# Mutating a minibinder against a SleB domain protein

The target was a cell wall hydrolase SleB domain-containing protein from a marine sediment metagenome, and the sequence used may be just one domain of it. The site was a largely helical surface, with a nonpolar patch bordered by charged side chains.

Target sequence: MKNMMRLSDLDIAACTVVGEAAAEPWEGKLGVAYVLINRWRTTSGQFARDDTLATACLRHLQFSVWTAKDPGFSRLYEYGPKGKIYRESMRAVLVAIDGIEPDPTNGALHYHTVASPEWAKSWPPSWASGHEPSATIARHVFYNDVA

Starting minibinder, 67 residues: MKNLFFEAETEAEEELFKKVFPLQEEYDNPPVSFKSKYDLLDYRLDKLEEILDKFYKFIEEEKKKQQ

Folding the sequences together gives this model.
Amino acid sequence: MKNMMRLSDLDIAACTVVGEAAAEPWEGKLGVAYVLINRWRTTSGQFARDDTLATACLRHLQFSVWTAKDPGFSRLYEYGPKGKIYRESMRAVLVAIDGIEPDPTNGALHYHTVASPEWAKSWPPSWASGHEPSATIARHVFYNDVA
Amino acid sequence: MKNLFFEAETEAEEELFKKVFPLQEEYDNPPVSFKSKYDLLDYRLDKLEEILDKFYKFIEEEKKKQQ
Repeated sequence: MKNMMRLSDLDIAACTVVGEAAAEPWEGKLGVAYVLINRWRTTSGQFARDDTLATACLRHLQFSVWTAKDPGFSRLYEYGPKGKIYRESMRAVLVAIDGIEPDPTNGALHYHTVASPEWAKSWPPSWASGHEPSATIARHVFYNDVA
Repeated sequence: MKNLFFEAETEAEEELFKKVFPLQEEYDNPPVSFKSKYDLLDYRLDKLEEILDKFYKFIEEEKKKQQ
């Protein structure tokens, strides 16, 4: 698997981390990167059919970044591949792929922001109800027991 | 080289492929003398950065031709 990673897989994953965690510290970017890798590697549930890292990221983007109010997504192209944010995000992707640092989310497949976004009428989201976070890292709350 | 990025259908795409291929060879065949796994990671990040910069510039140039 590692030796078969395509450039597009890495670029799409790094762009996803930029869009989701541009302002997050290292551990926060790493957490989001691990969610993408965990979803990609999952063998059951809604994410089990993603054959490549790119398809796992595109499924995530369909649910998270379609909100017009996500400021990280609107800045995606501002950073470019030579930007510091993109580089740190790609670093997080590579660390997560190879397991160089432990998964700070403890296997999370889902997360939400700590603060309620303006478009939400209630927060946390309904899918988080009844679950305990597996980690809270800066501005994100992660869950490893939501399918 | 289809596994890298794309099959080149135009001269511009073939020129991009020629520029990128040596960088991917360096990515795939890093020096064995790194003192830590983070030094190897940084080496590969540098290669990816240059590869991706070439792709993004190519995409920007192709978009201008369609304007």

All structures and outcomes here were computed predictions, and nothing was measured in a lab. Each mutant was made from and compared with the best design so far, called the parent sequence. Mutated positions always belong to the binder.

## The second helix and the nonpolar patch

The first mutant changed L to Y at position 45, L to I at position 48, E to Q at position 49 and Y to E at position 56, all in the binder's second helix. Both leucines had rested on target M90 and L94, E49 had paired with target R87, and Y56 had hydrogen-bonded to target D11. The set was predicted to be very harmful. No reliable complex emerged, possibly because tyrosine was too bulky for the middle of the interface.

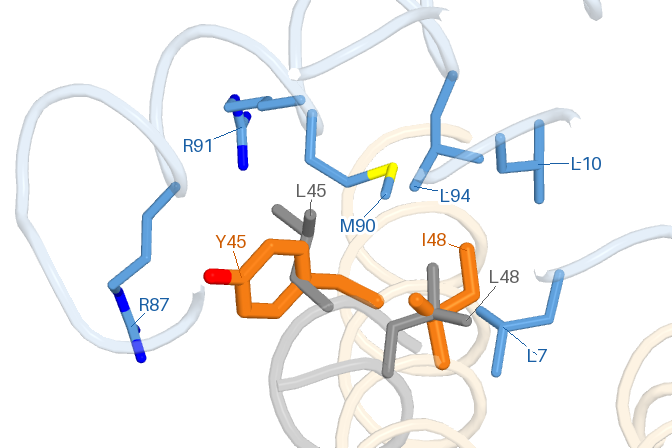
L to Y at position 45 and L to I at position 48 near target M90, R91 and L94, with old side chains gray, new ones orange and target residues blue. Each close-up shows one of several predicted models, with close polar atoms joined by dashes; the description keeps to bonds found in a majority of the models.

Next came E to K at position 14, Y to I at position 27, L to V at position 48 and Y to F at position 56. E14 had no lasting contact, Y27 grazed target L10 and L94, L48 sat against both, and Y56 met target D11 and P81. These mutations were predicted to destabilize the complex severely. The binder's placement became uncertain. Phenylalanine lacks the hydroxyl to bond with target D11 and valine has less reach than leucine, so either could have contributed.

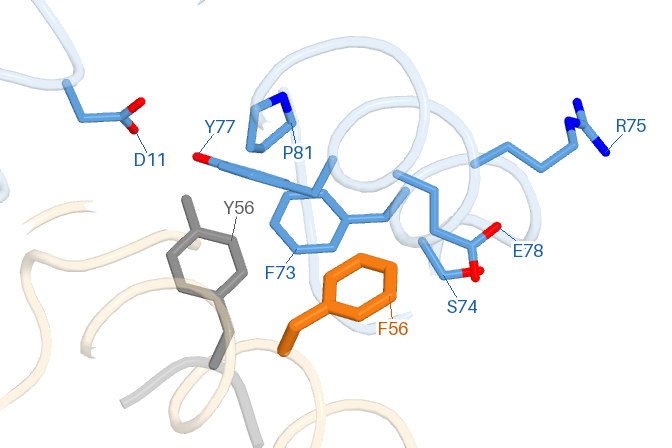
Y to F at position 56, with target D11, Y77 and P81.

Another mutant combined Y to D at position 38 with L to V at position 48. Y38 had lain on target I100 and hydrogen-bonded to E101, while L48 covered target L10, M90 and L94. The pair was predicted to be strongly harmful. V48 kept those neighbors, but D38 turned to target R91, and the shifted binder lost the contact between its L41 and target L94. The tyrosine may have held that end of the helix in place.

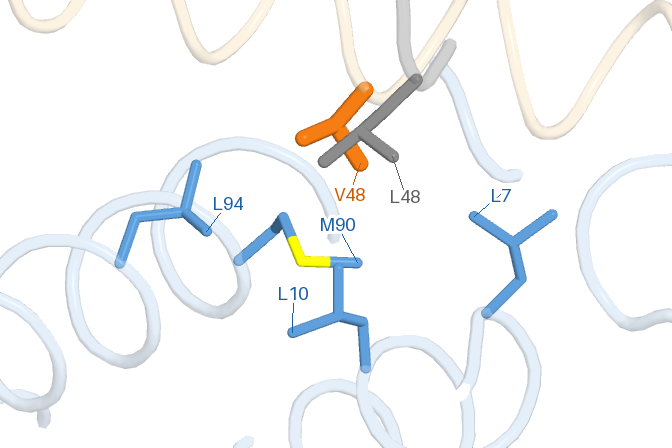
L to V at position 48, with target L10, M90 and L94.

Further along the helix, L to I at position 52 accompanied D to E at position 53. L52 had nestled among target L7, D11, P81 and Y86, and D53 had a salt bridge to target K82. This was predicted to destabilize the complex. The binder moved, and E53 kept the bridge while I52 lost target D11, suggesting that a side chain branched near the backbone fitted less well.

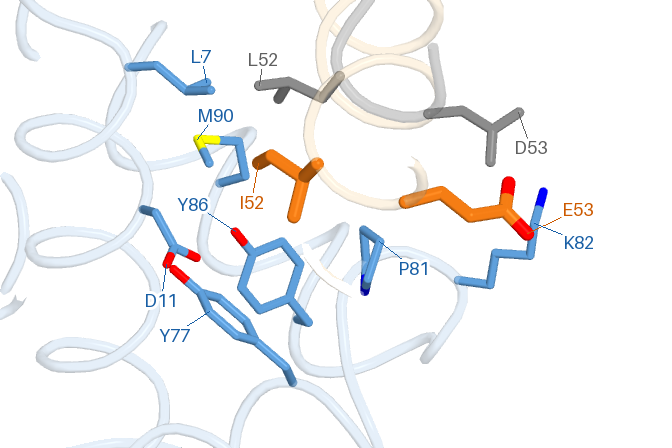
L to I at position 52 and D to E at position 53, with target D11, P81, K82 and Y86.

## The binder's first strand and the target's arginines

One mutant made L to M at position 4 and D to Q at position 42. L4 had only brushed target R6 and L7, whereas D42 formed a salt bridge with target R91. The predicted harm was large. In a shifted arrangement, binder M4 reached target L7 and Q42 hydrogen-bonded to target R91. A neutral amide was probably a poor substitute for the negative charge.

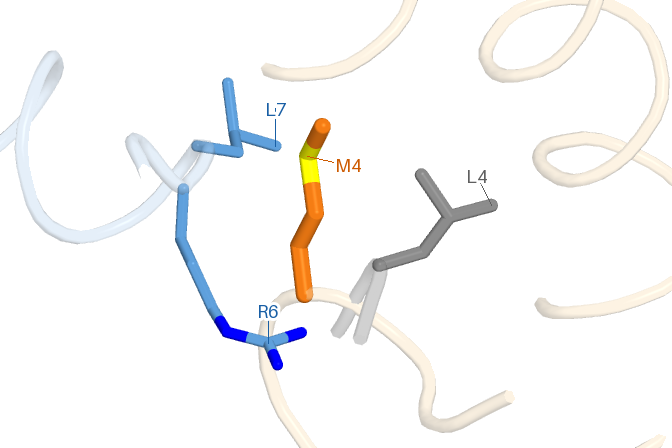
L to M at position 4, with target R6 and L7.

F to P at position 5 came with K to L at position 37, replacing residues that had touched target L7 and I100, respectively. The pair was predicted to be harmless, though with no gain it was not kept. P5 just skimmed target R6 and L37 had no stable partner, so the original contacts seemed dispensable in this parent sequence.

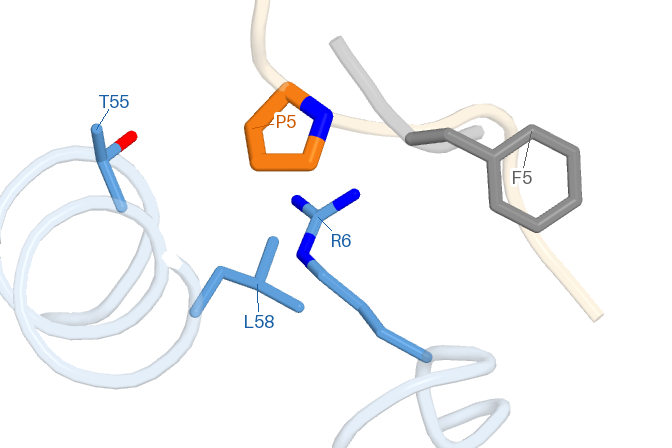
F to P at position 5 near target R6, T55 and L58, with the old binder superimposed on the new pose.

The following mutant carried F to L at position 5, Y to F at position 38, D to M at position 42 and D to N at position 46. The old residues had engaged target L7, E101, R91 and R87, in that order. Severe destabilization was predicted. The binder found no dependable placement, plausibly because the tyrosine hydroxyl and the charges facing the arginines vanished together.

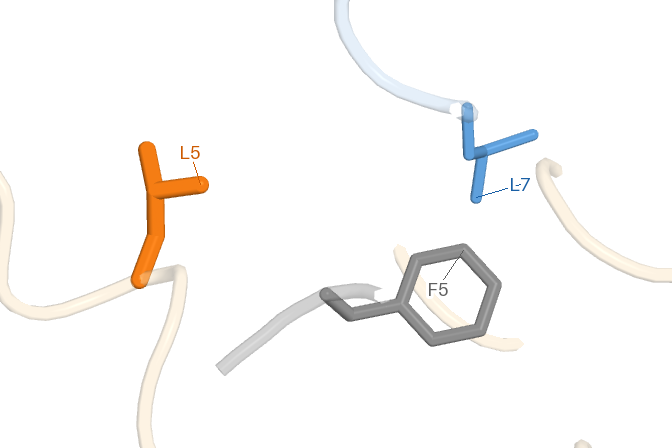
F to L at position 5 beside target L7, with the mutant superimposed on the earlier design's pose.

D to P at position 42 was then paired with L to F at position 45. Both old residues had contacted target R91, and L45 also covered target M90 and L94. This was predicted to be highly harmful, and the complex could not be modelled with confidence. Proline removes the charge and tends to break helices, and phenylalanine may also have crowded the patch.

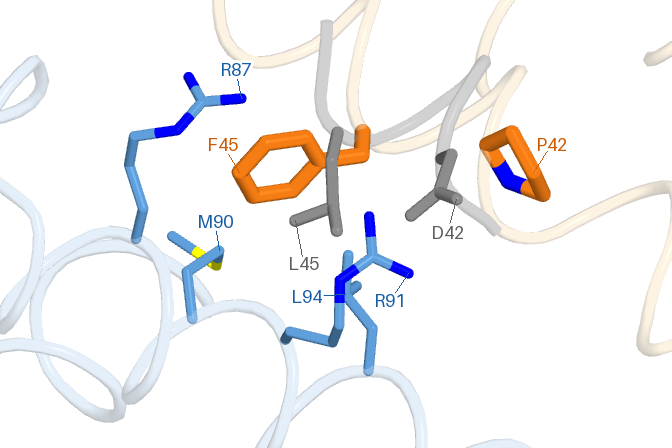
L to F at position 45 and D to P at position 42, with target M90, R91 and L94.

L to I at position 4 and D to Q at position 42 revisited the light contact with target R6 and L7 and the bridge to target R91. The combination was predicted to destabilize the complex greatly. It left no trustworthy arrangement to inspect. Q42 had now fared badly alongside two different residues at position 4, which pointed toward the lost charge without isolating it.

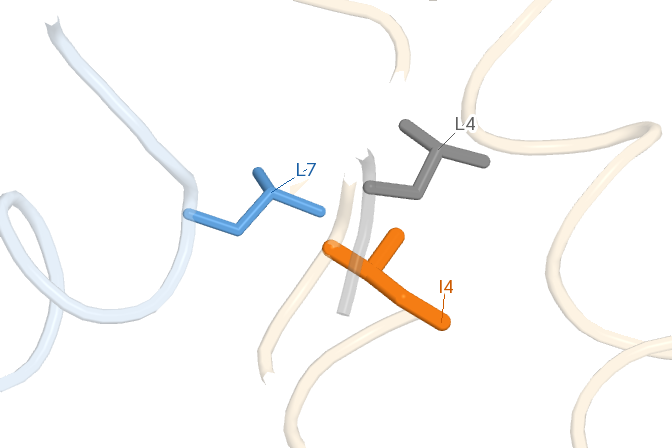
L to I at position 4, beside target L7.

D to E at position 42 and L to Q at position 45 altered the bridge to target R91 and the packing on target M90 and L94. The predicted effect was very harmful, with no well-defined complex. Here the charge was retained, so the cause may have been glutamate's extra length, a polar amide on a nonpolar surface, or both.

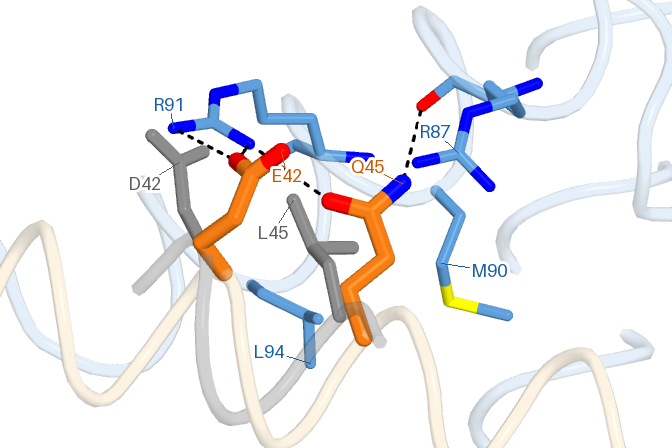
L to Q at position 45 and D to E at position 42, with target R87, M90, R91 and L94.

Within the strand, L to V at position 4 joined F to L at position 5. Both old residues had touched target L7, the leucine only faintly. The mutant was predicted to be harmless, and the parent sequence stayed unchanged. The binder shifted and neither new residue held a contact. This tolerance added to the suspicion that Q42 had caused the earlier losses.

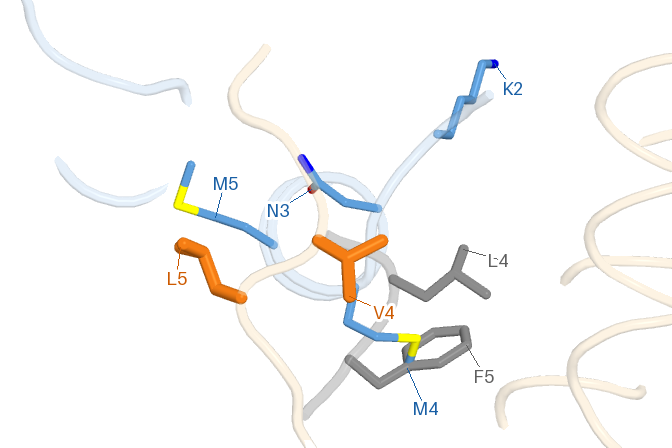
L to V at position 4 and F to L at position 5 near target K2, N3, M4 and M5, with the old binder superimposed on the new pose.

## The target's N-terminal segment and the surface around its K82

The next mutant had N to Y at position 3, E to D at position 49, I to M at position 51 and L to Y at position 52. Binder N3 had grazed target R6, E49 had met target K82 and R87, and I51 and L52 had leaned on target L7. Together they were predicted to be very harmful. Y52 gained a hydrogen bond to target Y86, but the binder moved, D49 lost the salt bridge and M51 lost steady contact. The larger ring may have displaced the helix.

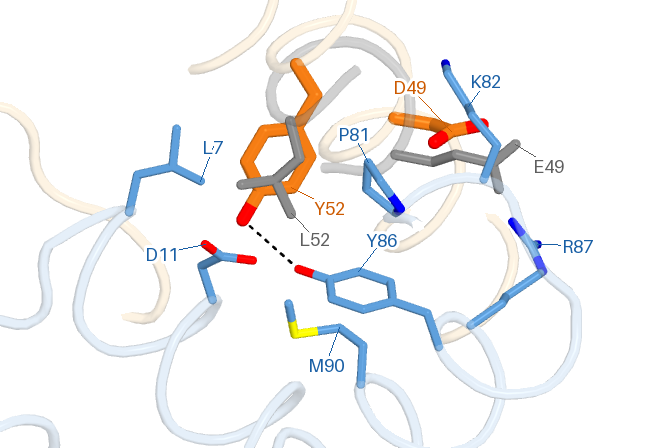
L to Y at position 52 and E to D at position 49, with target L7, D11, Y86 and R87.

N to D at position 3 was tried with F to Y at position 55. The asparagine had been at the fringe of target R6, and F55 had rested on target L7. The pair was predicted to be helpful and became the parent sequence. Y55 stayed on target L7, while the binder repositioned and its D3 formed backbone hydrogen bonds with target N3 and M5. Binder M1 also reached target D98, and binder K2 engaged target K2 and N3. This strand pairing was a likely source of the gain, although backbone contacts did not explain why aspartate would favor it.

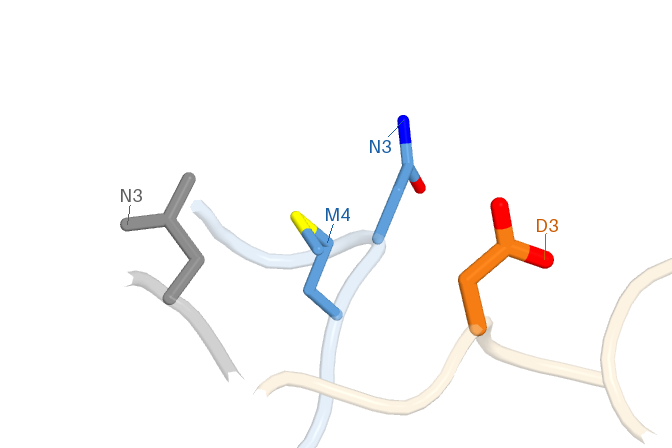
N to D at position 3 near target N3 and M4, with the old binder superimposed on the new pose.

On that background came K to R at position 37, L to N at position 45, L to I at position 48 and E to D at position 49. K37 had touched target I100, the leucines target M90 and L94, and E49 target K82 and R87. The set was predicted to destabilize the complex badly. No credible placement remained. As in the other mutants at positions 45 and 48, disturbed leucine packing was a reasonable suspect.

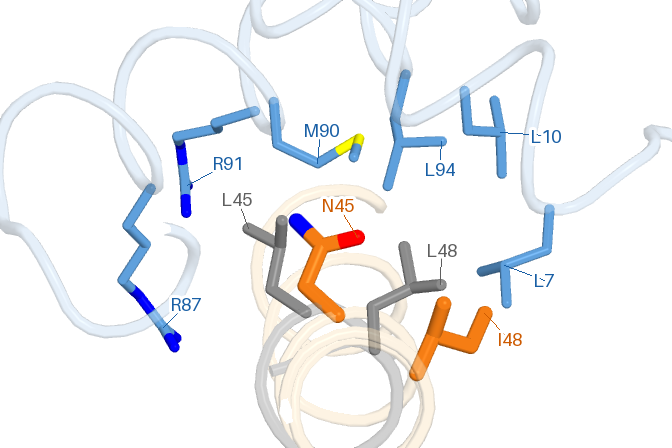
L to I at position 48 and L to N at position 45 near target L10, M90 and L94, with the mutant superimposed on the earlier design's pose.

Another set comprised V to L at position 20, E to M at position 49, D to E at position 53 and Y to A at position 55. V20 had no regular partner, E49 and D53 had salt bridges to target R87 and K82, respectively, and Y55 touched target L7. The mutant was predicted to stabilize the complex, and all four mutations were carried forward. M49 lay across target Y86, R87 and M90, E53 rested on target P81 and K82, and L20 and A55 made no persistent contact. Methionine probably extended the nonpolar core enough to outweigh the lost bridges, though it was never tested alone.

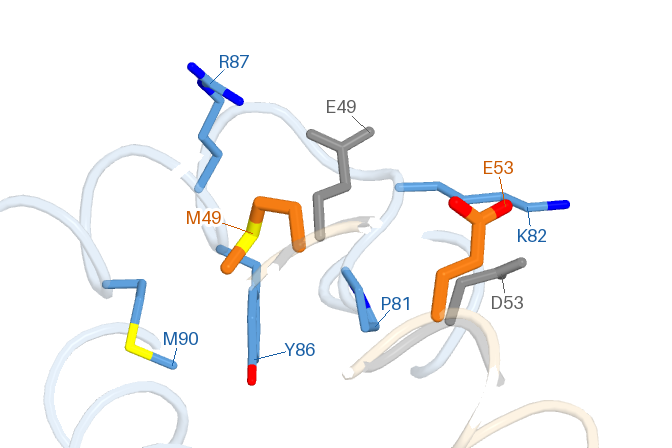
E to M at position 49 and D to E at position 53, with target P81, K82, Y86, R87 and M90.

E to F at position 53 was combined with K to E at position 63. E53 had contacted target P81 and K82, while K63 had no steady partner. The mutations were predicted to be harmful. F53 went to target L76 instead, E63 remained unengaged, and the shifted binder lost the hydrogen bond from its K2 to the backbone of target K2. The ring may have drawn the helix toward a competing contact.

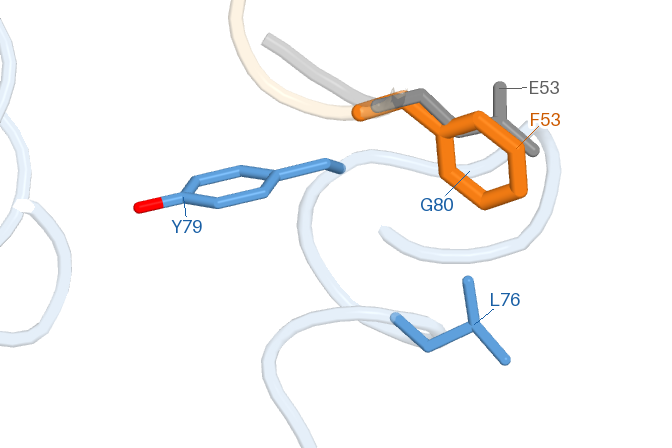
E to F at position 53 near target L76, Y79 and G80, with the old binder superimposed on the new pose.

F to L at position 5 came with I to M at position 51. In this parent sequence, F5 lay against target M4 and R6 and shared backbone hydrogen bonds with target M5 and L7, while I51 touched target L7. The pair was predicted to destabilize the complex. Binder L5 kept the side-chain contacts but lost the backbone bond to target L7, which M51 only brushed and binder F6 no longer reached. Leucine at position 5 had been tolerated earlier, so either the position mattered more once the strands paired or M51 was responsible.

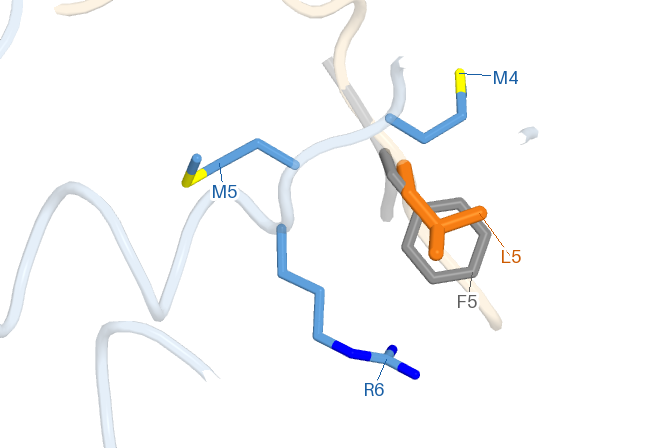
F to L at position 5, with target M4, M5 and R6.

## The interface as a whole

The best design carried N to D at position 3, V to L at position 20, E to M at position 49, D to E at position 53 and F to A at position 55. Together these were predicted to stabilize the complex greatly relative to the start, and the interface was modelled with confidence.

Final sequence: MKDLFFEAETEAEEELFKKLFPLQEEYDNPPVSFKSKYDLLDYRLDKLMEILEKAYKFIEEEKKKQQ

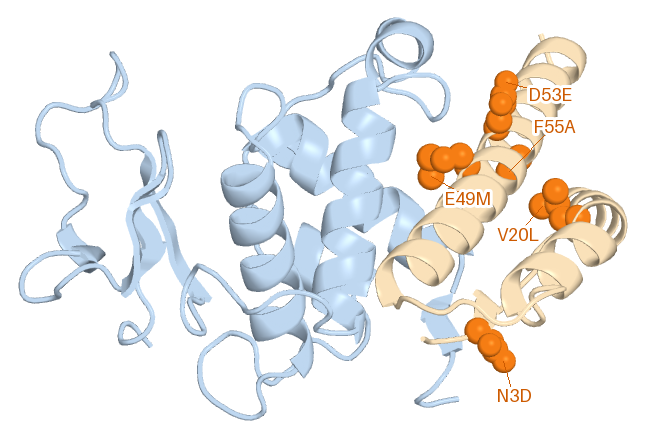
The whole final complex, with the target pale blue, the binder pale orange and side chains that differ from the start as orange spheres.

The predictions favored a helix presenting leucines at positions 45, 48 and 52 to target L7, L10, Y86, M90 and L94, supported by methionine at 49 and isoleucine at 51. Around that core, they favored aspartates at 42 and 46 facing target R91 and R87, and tyrosines at 38 and 56 bonding to target E101 and D11. They also favored a short binder strand, with D3 and F5, paired with the target's N-terminal backbone. Position 55 did not need a large side chain.

Mutants fared worse when they put aromatic, polar or beta-branched residues in place of the core leucines, removed the charge at 42, replaced the tyrosine at 38 or 56, or put phenylalanine at 53. Those are the changes the predictions suggested avoiding, although mutations always came in groups, so each single-position preference remains an inference.